Mutating a Nanobody Against a HEPN Domain Protein

The starting design is a nanobody (VHH) modeled against a HEPN domain-containing protein from Coriobacteriia. It rests its CDR2 loop along a target helix, while CDR1, CDR3 and part of the framework reach the neighboring loops.

Target sequence: MAKEYRGLLYAASVDVDTIDALASLGIAKYAESIGYHAQQAAEKLVKAVFEENGEAFPFTHNIASLLNRAQELNLLDFSEECLEQAAYLSSLISLTRYADAPDFQEGEALDAIRAFAVIARMVDANGYESILPTWVEHESYNLG

Starting nanobody: EVQLVESGGGLVQAGGSLRLSCVASGITISGNILAWYRQPPGNERDWVATIVLKVTRYADSVKGRFTVSRDNAKNTLYLQMNSLEPEDTATYYCWDYDSRIWGQGTLVTVSS

Structure prediction before any mutation:
């Protein structure tokens, strides 16, 4: 039976499913789209924490800013590493609109997926429902 | 009113250096997603660099030659451009992703 998500958590789950589908077709070929969806998934996942608590969230794509606001509201606690990964994902907002994209390749897409996983694990560790992409599980099998 | 004002452009010989500044007013930029873009003559606007907190990203064409930085006390974004090439000739713009404001641009011309 598939999990049923609602609200922004559902929207994040669609981005995660999209990452999984694109990765199965070719990470290098779809690297920009994977990066975009990793940013979108993380943004929506963090906003869903606000939604769960009945709190308004800032209208921003800046995930690092959302995390800092959530910490001010005592919704989330997180490491400096997690904040740096959020900043990395936030930096990817340019990929689909103004992209000088030839330099965003498989390695950068993998970094984006890993950054999303760091945020998703942090959300889970704080006691909220969270989503991990299937690609992260495949990556762990490939560590030789 | 939110404004971004670029400066520091000019004519420079290949191999030279310039430092661009983007002074923000009407917003505090210290945590924002900030970027430099450039528009070569007759071409589309291309991404150059982004900064969020301590994280920086660069287009491959400028990596190792350009450095984006921010002075929060001066509410100013910088682009240090070294080892300039004629292909770097463009109007350079700063961009704030939250306010969705462009600056007016500053022209950099690199001569051979």
């Amino acid at each position: 039976m598939a999990k049923e998500y609602r609200g922004l958590l559902y929207a994040a789950s669609v981005d995660v499913d999209t990452i999984d589908a694109l990765a199965s077709l070719g990470i290098a070929k779809y690297a920009e789209s994977i990066g975009y969806h990793a940013q979108q998934a993380a943004e929506k996942l963090v906003k869903a924490v606000f939604e769960e608590n009945g709190e308004a969230f800032p209208f921003t794509h800046n995930i690092a800013s959302l995390l800092n606001r959530a910490q001010e509201l005592n919704l989330l606690d997180f490491s400096e590493e997690c904040l740096e990964q959020a900043a990395y994902l936030s930096s990817l907002i340019s990929l689909t609109r103004y992209a000088d994209a030839p330099d965003f390749q498989e390695g950068e897409a993998l970094d984006a997926i890993r950054a999303f996983a760091v945020i998703a694990r942090m959300v889970d560790a704080n006691g909220y429902e969270s989503i991990l992409p299937t690609w992260v599980e495949h990556e762990s099998y490939n560590l030789g | 009113e939110v404004q971004l004002v670029e400066s520091g452009g000019g004519l420079v010989q290949a191999g030279g250096s310039l430092r661009l500044s983007c002074v923000a007013s009407g917003i505090t930029i210290s945590g924002n997603i900030l970027a430099w873009y450039r528009q070569p003559p007759g071409n589309e606007r291309d991404w150059v660099a982004t900064i969020v907190l301590k994280v920086t990203r660069y287009a491959d064409s400028v990596k190792g030659r350009f450095t984006v930085s921010r002075d929060n006390a001066k509410n100013t974004l910088y682009l240090q451009m070294n080892s300039l090439e004629p292909e770097d000739t463009a109007t350079y713009y700063c961009w704030d992703y939250d306010s969705r404001i462009w600056g007016q641009g500053t022209l950099v011309t690199v001569s051979s």

Residues are numbered sequentially along each chain, not by an antibody scheme. All structures here are computed, so every effect on binding is a prediction, not a measurement.

The binder's Thr50, Val52, Leu53, Val55 and Arg57 cover the target helix from Leu83 to Leu92. In CDR1, Gly31 and Ile33 meet target Asn62. In CDR3, Tyr97, Asp98 and Arg100 lie by target Ile93, Thr60 and Arg97, respectively. This design is the first lead, and each trial mutates the current lead and is judged against it.

1. Gly31→Gln with Asp98→Gly is far inferior by the score. In the lead, the backbone of binder Gly31 hydrogen-bonds to target Asn62, and binder Asp98 to target Thr60. The variant cannot be placed reliably on the target, so its contacts are unknown, and neither mutation can be blamed alone.

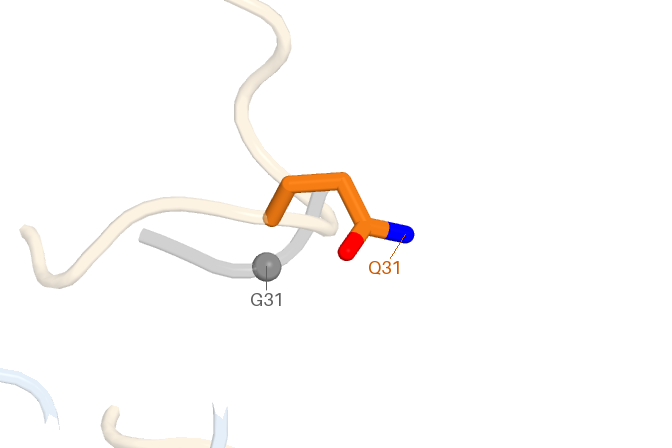
Gly31→Gln is overlaid on the lead's pose, old side chain gray and new orange, with no target residue (blue in other close-ups) near enough to draw. Here and below, any dashes link polar atoms that lie close in one sampled model; the discussion ignores those that don't recur across predictions.

2. The calculation strongly disfavors Ile33→Phe. Binder Ile33 nestles against target Asn62, Ser90 and Ile93, where the helix meets a loop. No dependable complex emerges with phenylalanine, whose rigid ring may not fit this space.

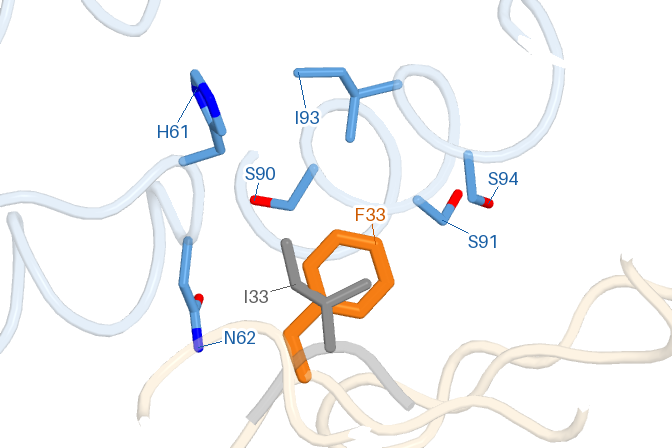
Ile33→Phe is shown among target His61, Asn62, Ser90, Ser91, Ile93 and Ser94.

3. Ile33→Ser with Arg100→Leu is expected to hurt greatly. Serine offers little nonpolar surface to target Ile93, while leucine removes a positive charge near target Arg97. Lost packing could outweigh any electrostatic relief, but the pose is uncertain and the effects cannot be separated.

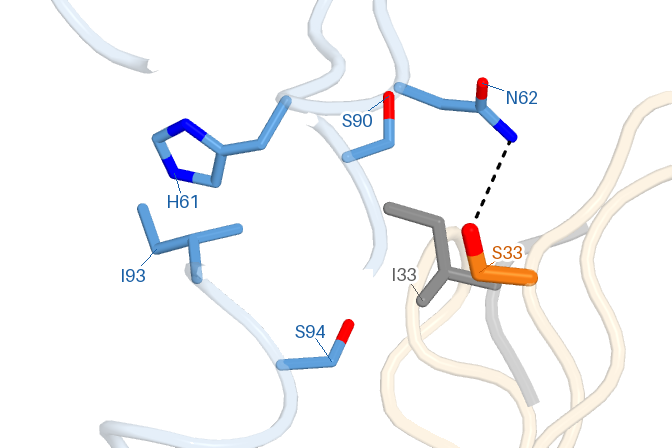
Ile33→Ser appears with target His61, Asn62, Ser90, Ile93 and Ser94.

4. Arg57→Asp with Tyr58→Arg is heavily disfavored. Binder Arg57 lies against target Tyr88, Ser91 and Leu92 and hydrogen-bonds to the Ser91 backbone, whereas binder Tyr58 makes no consistent contact. The variant has no well-defined pose. Short, acidic aspartate probably cannot do arginine's work, and an arginine next door seems not to compensate.

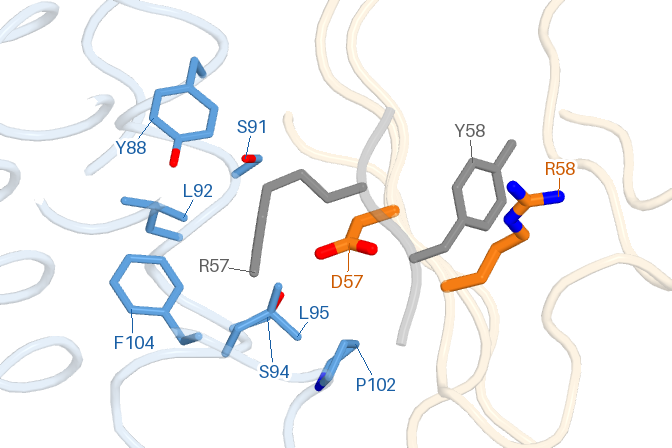
Arg57→Asp and Tyr58→Arg are shown with target residues including Tyr88, Ser91 and Leu92.

5. By the score, Ile33→Ala is far inferior. Alanine stays nonpolar but lacks the branches that reach target Asn62, Ser90 and Ile93. Although the variant's placement is unresolved, this lone truncation suggests that the space needs filling.

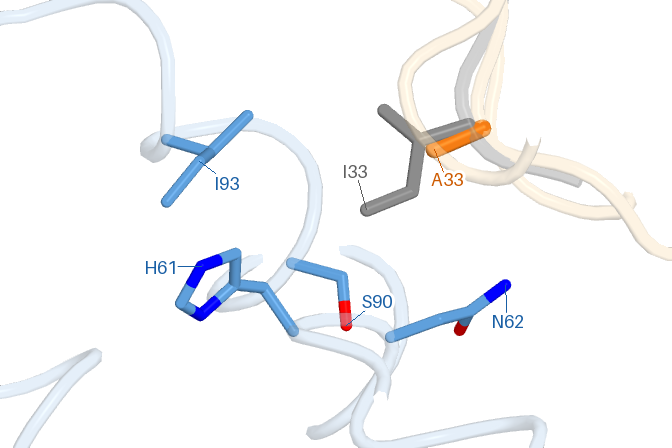
Ile33→Ala is overlaid on the lead's pose beside target His61, Asn62, Ser90 and Ile93.

6. Gly31→Pro is expected to hurt. Proline restricts the backbone and has no amide hydrogen, either of which could disturb the bond from binder Gly31 to target Asn62. No trustworthy pose is available to check this.

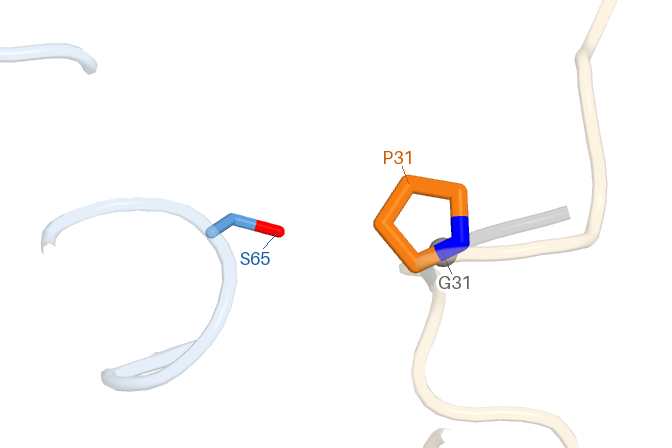
Gly31→Pro is drawn near target Ser65.

7. The calculation disfavors Arg57→Lys. Lysine keeps the positive charge but lacks the flat guanidinium group, and its contacts cannot be assigned. Charge alone therefore seems insufficient beside target Tyr88, Ser91 and Leu92, where arginine's shape may also matter.

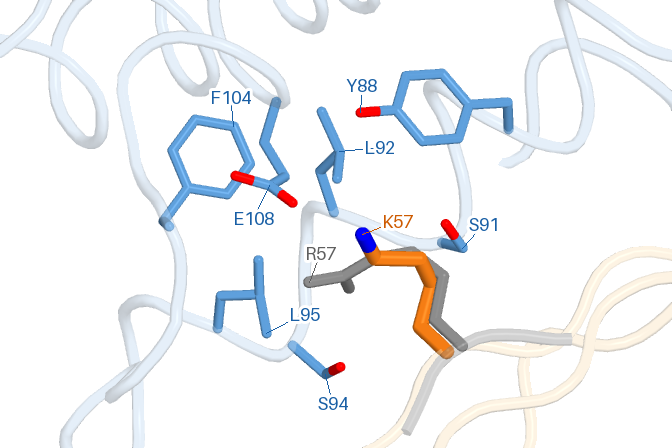
Arg57→Lys appears with target residues including Tyr88, Ser91, Leu92 and Glu108.

8. Asp98→Asn is inferior by the score. Asparagine is similar in size and could in principle keep the hydrogen bond to target Thr60, yet the pose becomes uncertain. The charged carboxylate may be the better acceptor for this polar loop.

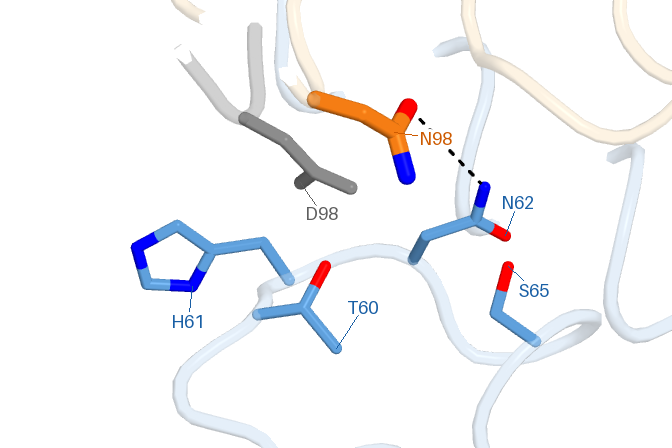
Asp98→Asn is shown with target Thr60, His61, Asn62 and Ser65.

9. Combining Leu53→Arg with Asp98→Asn is strongly disfavored. Binder Leu53 touches target Leu83, a nonpolar partner ill suited to a charged group. The variant has no reliable pose, but it fares worse than Asp98→Asn alone, suggesting that arginine adds its own penalty.

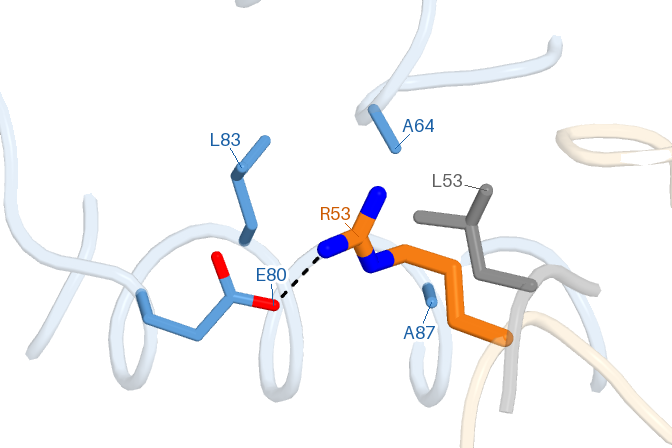
Leu53→Arg is drawn beside target Ala64, Glu80, Leu83 and Ala87.

10. Arg57→Phe with Tyr97→Gln is expected to hurt. A phenylalanine side chain cannot hydrogen-bond to the target Ser91 backbone, and glutamine replaces a ring that rests on target Ile93 and Ser94. The new contacts are undetermined, as is each mutation's share of the loss.

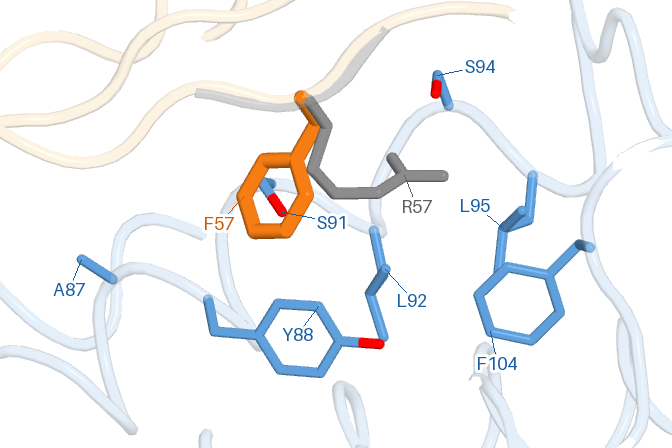
Arg57→Phe is overlaid on the lead's pose near target residues including Tyr88, Ser91 and Leu92.

11. Arg100→Asp is superior by the score, and the variant becomes the current lead. Binder Arg100 places a positive charge near target Arg97, whereas aspartate lies against that arginine, forms a salt bridge with it and hydrogen-bonds to target Tyr98. Turning repulsion into attraction plausibly explains the gain. Elsewhere, binder Val55 now reaches target Glu84, binder Trp95 meets target Arg97, and binder Tyr97 trades target Ser94 for His61.

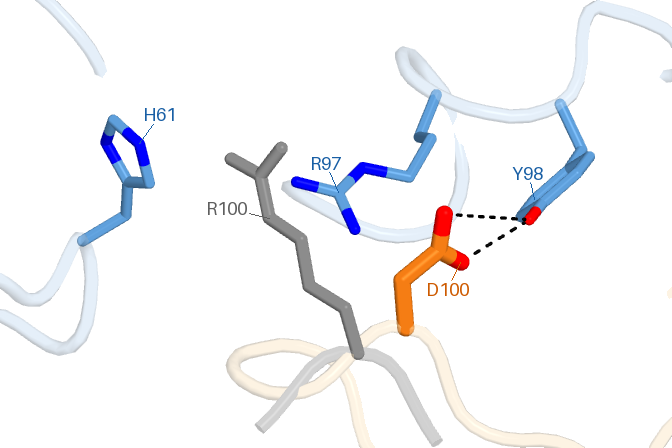
Arg100→Asp is shown with target His61, Arg97 and Tyr98.

12. Ile33→Leu is expected to hurt severely. Leucine matches isoleucine in size and nonpolar character but branches one carbon farther out, and the model finds no convincing placement. Taken with the earlier substitutions, this suggests that target Asn62, Ser90 and Ile93 select for isoleucine's particular shape.

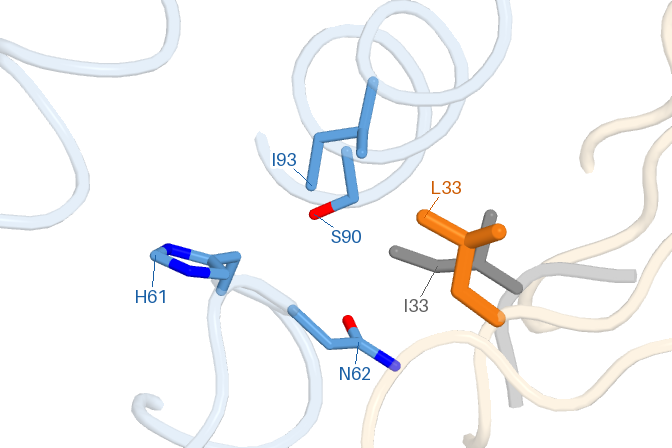
Ile33→Leu appears among target His61, Asn62, Ser90 and Ile93.

13. The calculation strongly disfavors Asn32→Phe. Binder Asn32 only grazes target Asn62, and the variant's pose is unresolved, so contacts do not explain the loss. A bulky ring might distort CDR1.

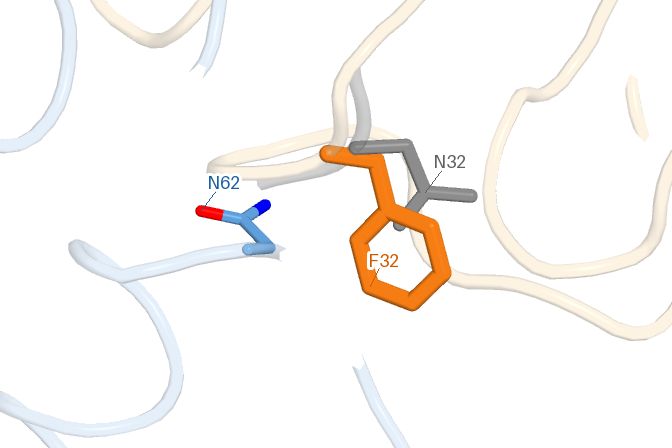
Asn32→Phe is drawn beside target Asn62.

14. Arg57→Asn proves far inferior by the score. Asparagine can donate hydrogen bonds, but is probably too short to reproduce arginine's packing across target Tyr88, Ser91 and Leu92. Its own position cannot be established.

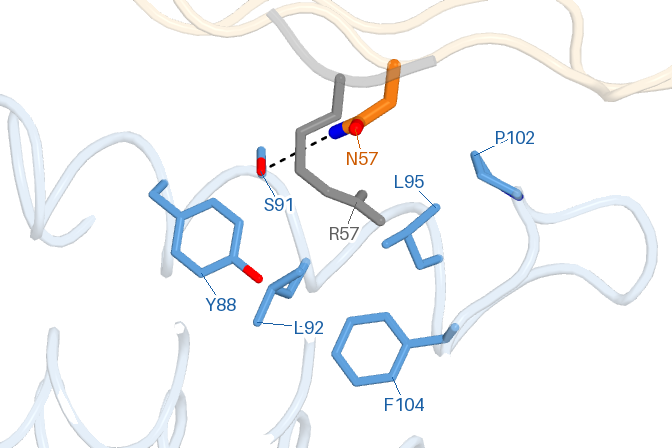
Arg57→Asn is shown with target residues including Tyr88, Ser91 and Leu92.

15. Arg57→Ser is also heavily disfavored. Serine is shorter still, and again the complex is poorly defined. A small polar group appears to be no substitute for a long side chain lying across the target helix.

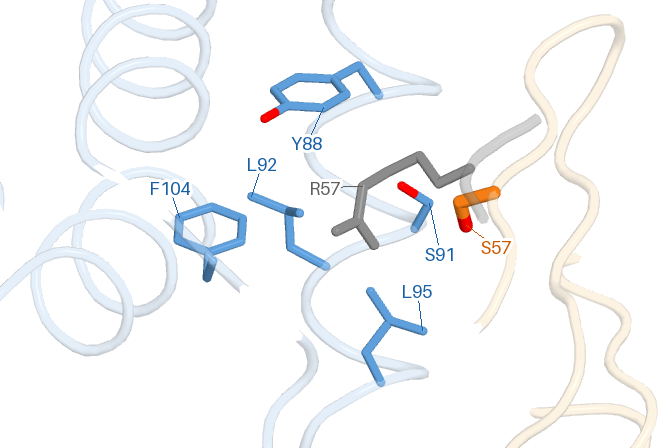
Arg57→Ser appears with target Tyr88, Ser91, Leu92, Leu95 and Phe104.

16. Leu53→Gly with Asp100→Gly is expected to hurt greatly. In the current lead, binder Leu53 touches target Ala64, Leu83 and Ala87, and binder Asp100 engages target Arg97 and Tyr98. Neither glycine keeps a persistent contact, and binder Val55 and Trp95 lose target Glu84 and Arg97, respectively. Either truncation, or both, could be responsible.

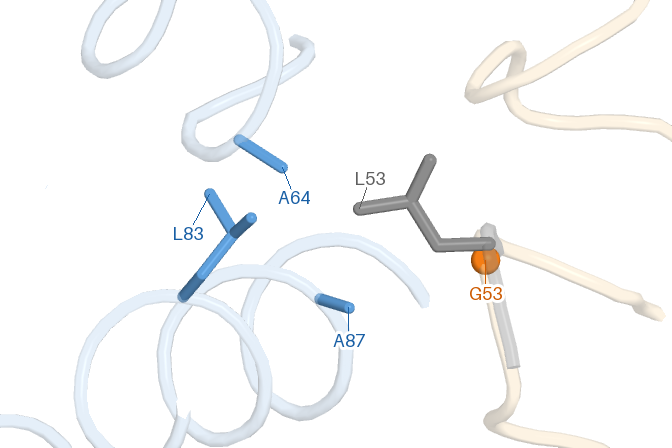
Leu53→Gly is drawn with target Ala64, Leu83 and Ala87.

17. The calculation strongly favors Thr28→Asp with Tyr97→Gly, and both join Asp100 in the current lead. Binder position 28 has no lasting target contact before or after. Glycine gives up the tyrosine's packing against target His61, Ile93 and Arg97, along with a backbone hydrogen bond to Arg97. Binder Asp98 now touches and hydrogen-bonds to target Asn62, while binder Leu53 and Val55 lose target Ala64 and Glu84, respectively. Removing the ring may let CDR3 settle differently, but the contacts hardly account for so large a gain, and neither mutation is tested alone.

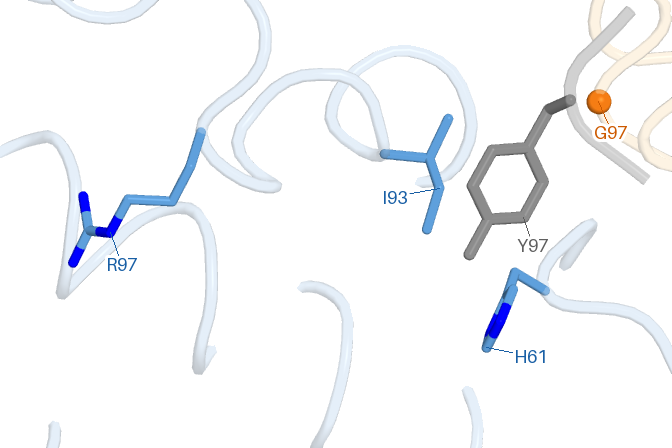
Tyr97→Gly is shown with target His61, Ile93 and Arg97.

18. Val55→Ile with Arg57→Asn is inferior by the score. Isoleucine meets target Ala87 and Tyr88, just as valine does. Asparagine hydrogen-bonds to target Ser91 but loses arginine's packing across Tyr88, Ser91 and Leu92. Trial 14 makes that loss the likelier cause, though isoleucine's own effect is unknown.

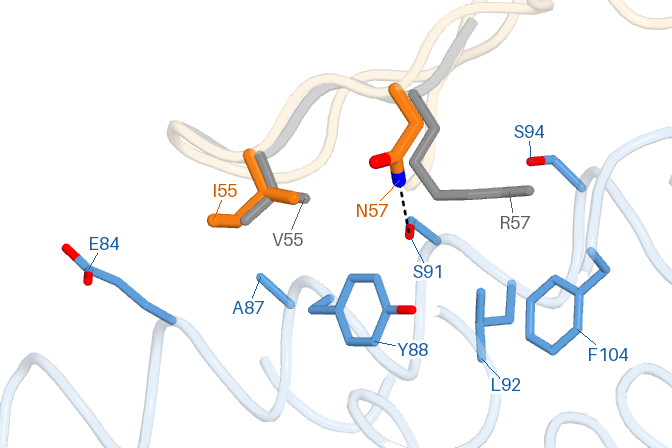
Val55→Ile and Arg57→Asn appear with target residues including Ala87, Tyr88, Ser91 and Leu92.

The best design comes from trial 17 and carries Thr28→Asp, Tyr97→Gly and Arg100→Asp. It is far superior to the start by the score, and its interface is predicted with confidence.

Final nanobody: EVQLVESGGGLVQAGGSLRLSCVASGIDISGNILAWYRQPPGNERDWVATIVLKVTRYADSVKGRFTVSRDNAKNTLYLQMNSLEPEDTATYYCWDGDSDIWGQGTLVTVSS

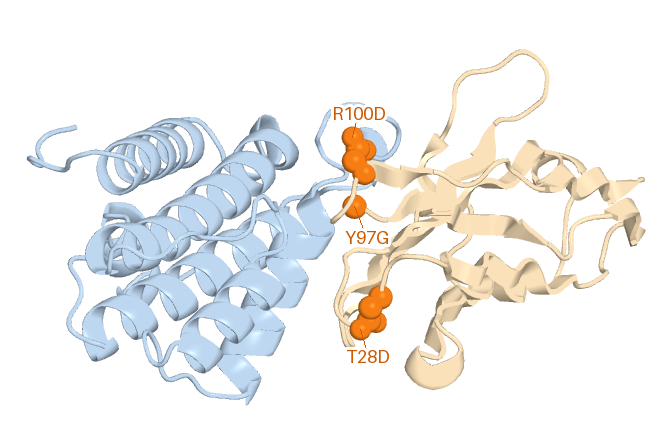
The final complex has the target in pale blue and the binder in pale orange, with side chains that differ from the start as orange spheres.

For this target, the predictions favor a binder that covers the helix closely. The binder's compact Thr50 and nonpolar Val52, Leu53 and Val55 spread over target Leu83, Ala87, Tyr88, Ser90 and Ser91, while binder Lys54 forms a salt bridge with target Glu80. Binder position 57 favors a long arginine and position 33 a branched isoleucine. The binder's aromatic Tyr37 and Trp95 add packing against target Tyr98 and Ile93, respectively.

At the target's Thr60–Asn62 loop, the predictions favor hydrogen bonds from a flexible Gly31 and an acidic Asp98 in the binder. They also prefer aspartate to arginine at binder position 100, although its salt bridge is not among the final model's contacts, and they support binder Asp28 and Gly97 as a pair. They argue against replacing binder Ile33 or Arg57, even conservatively, putting proline at position 31 or phenylalanine at 32, giving up the nonpolar leucine at 53, and placing positive charge beside target Arg97.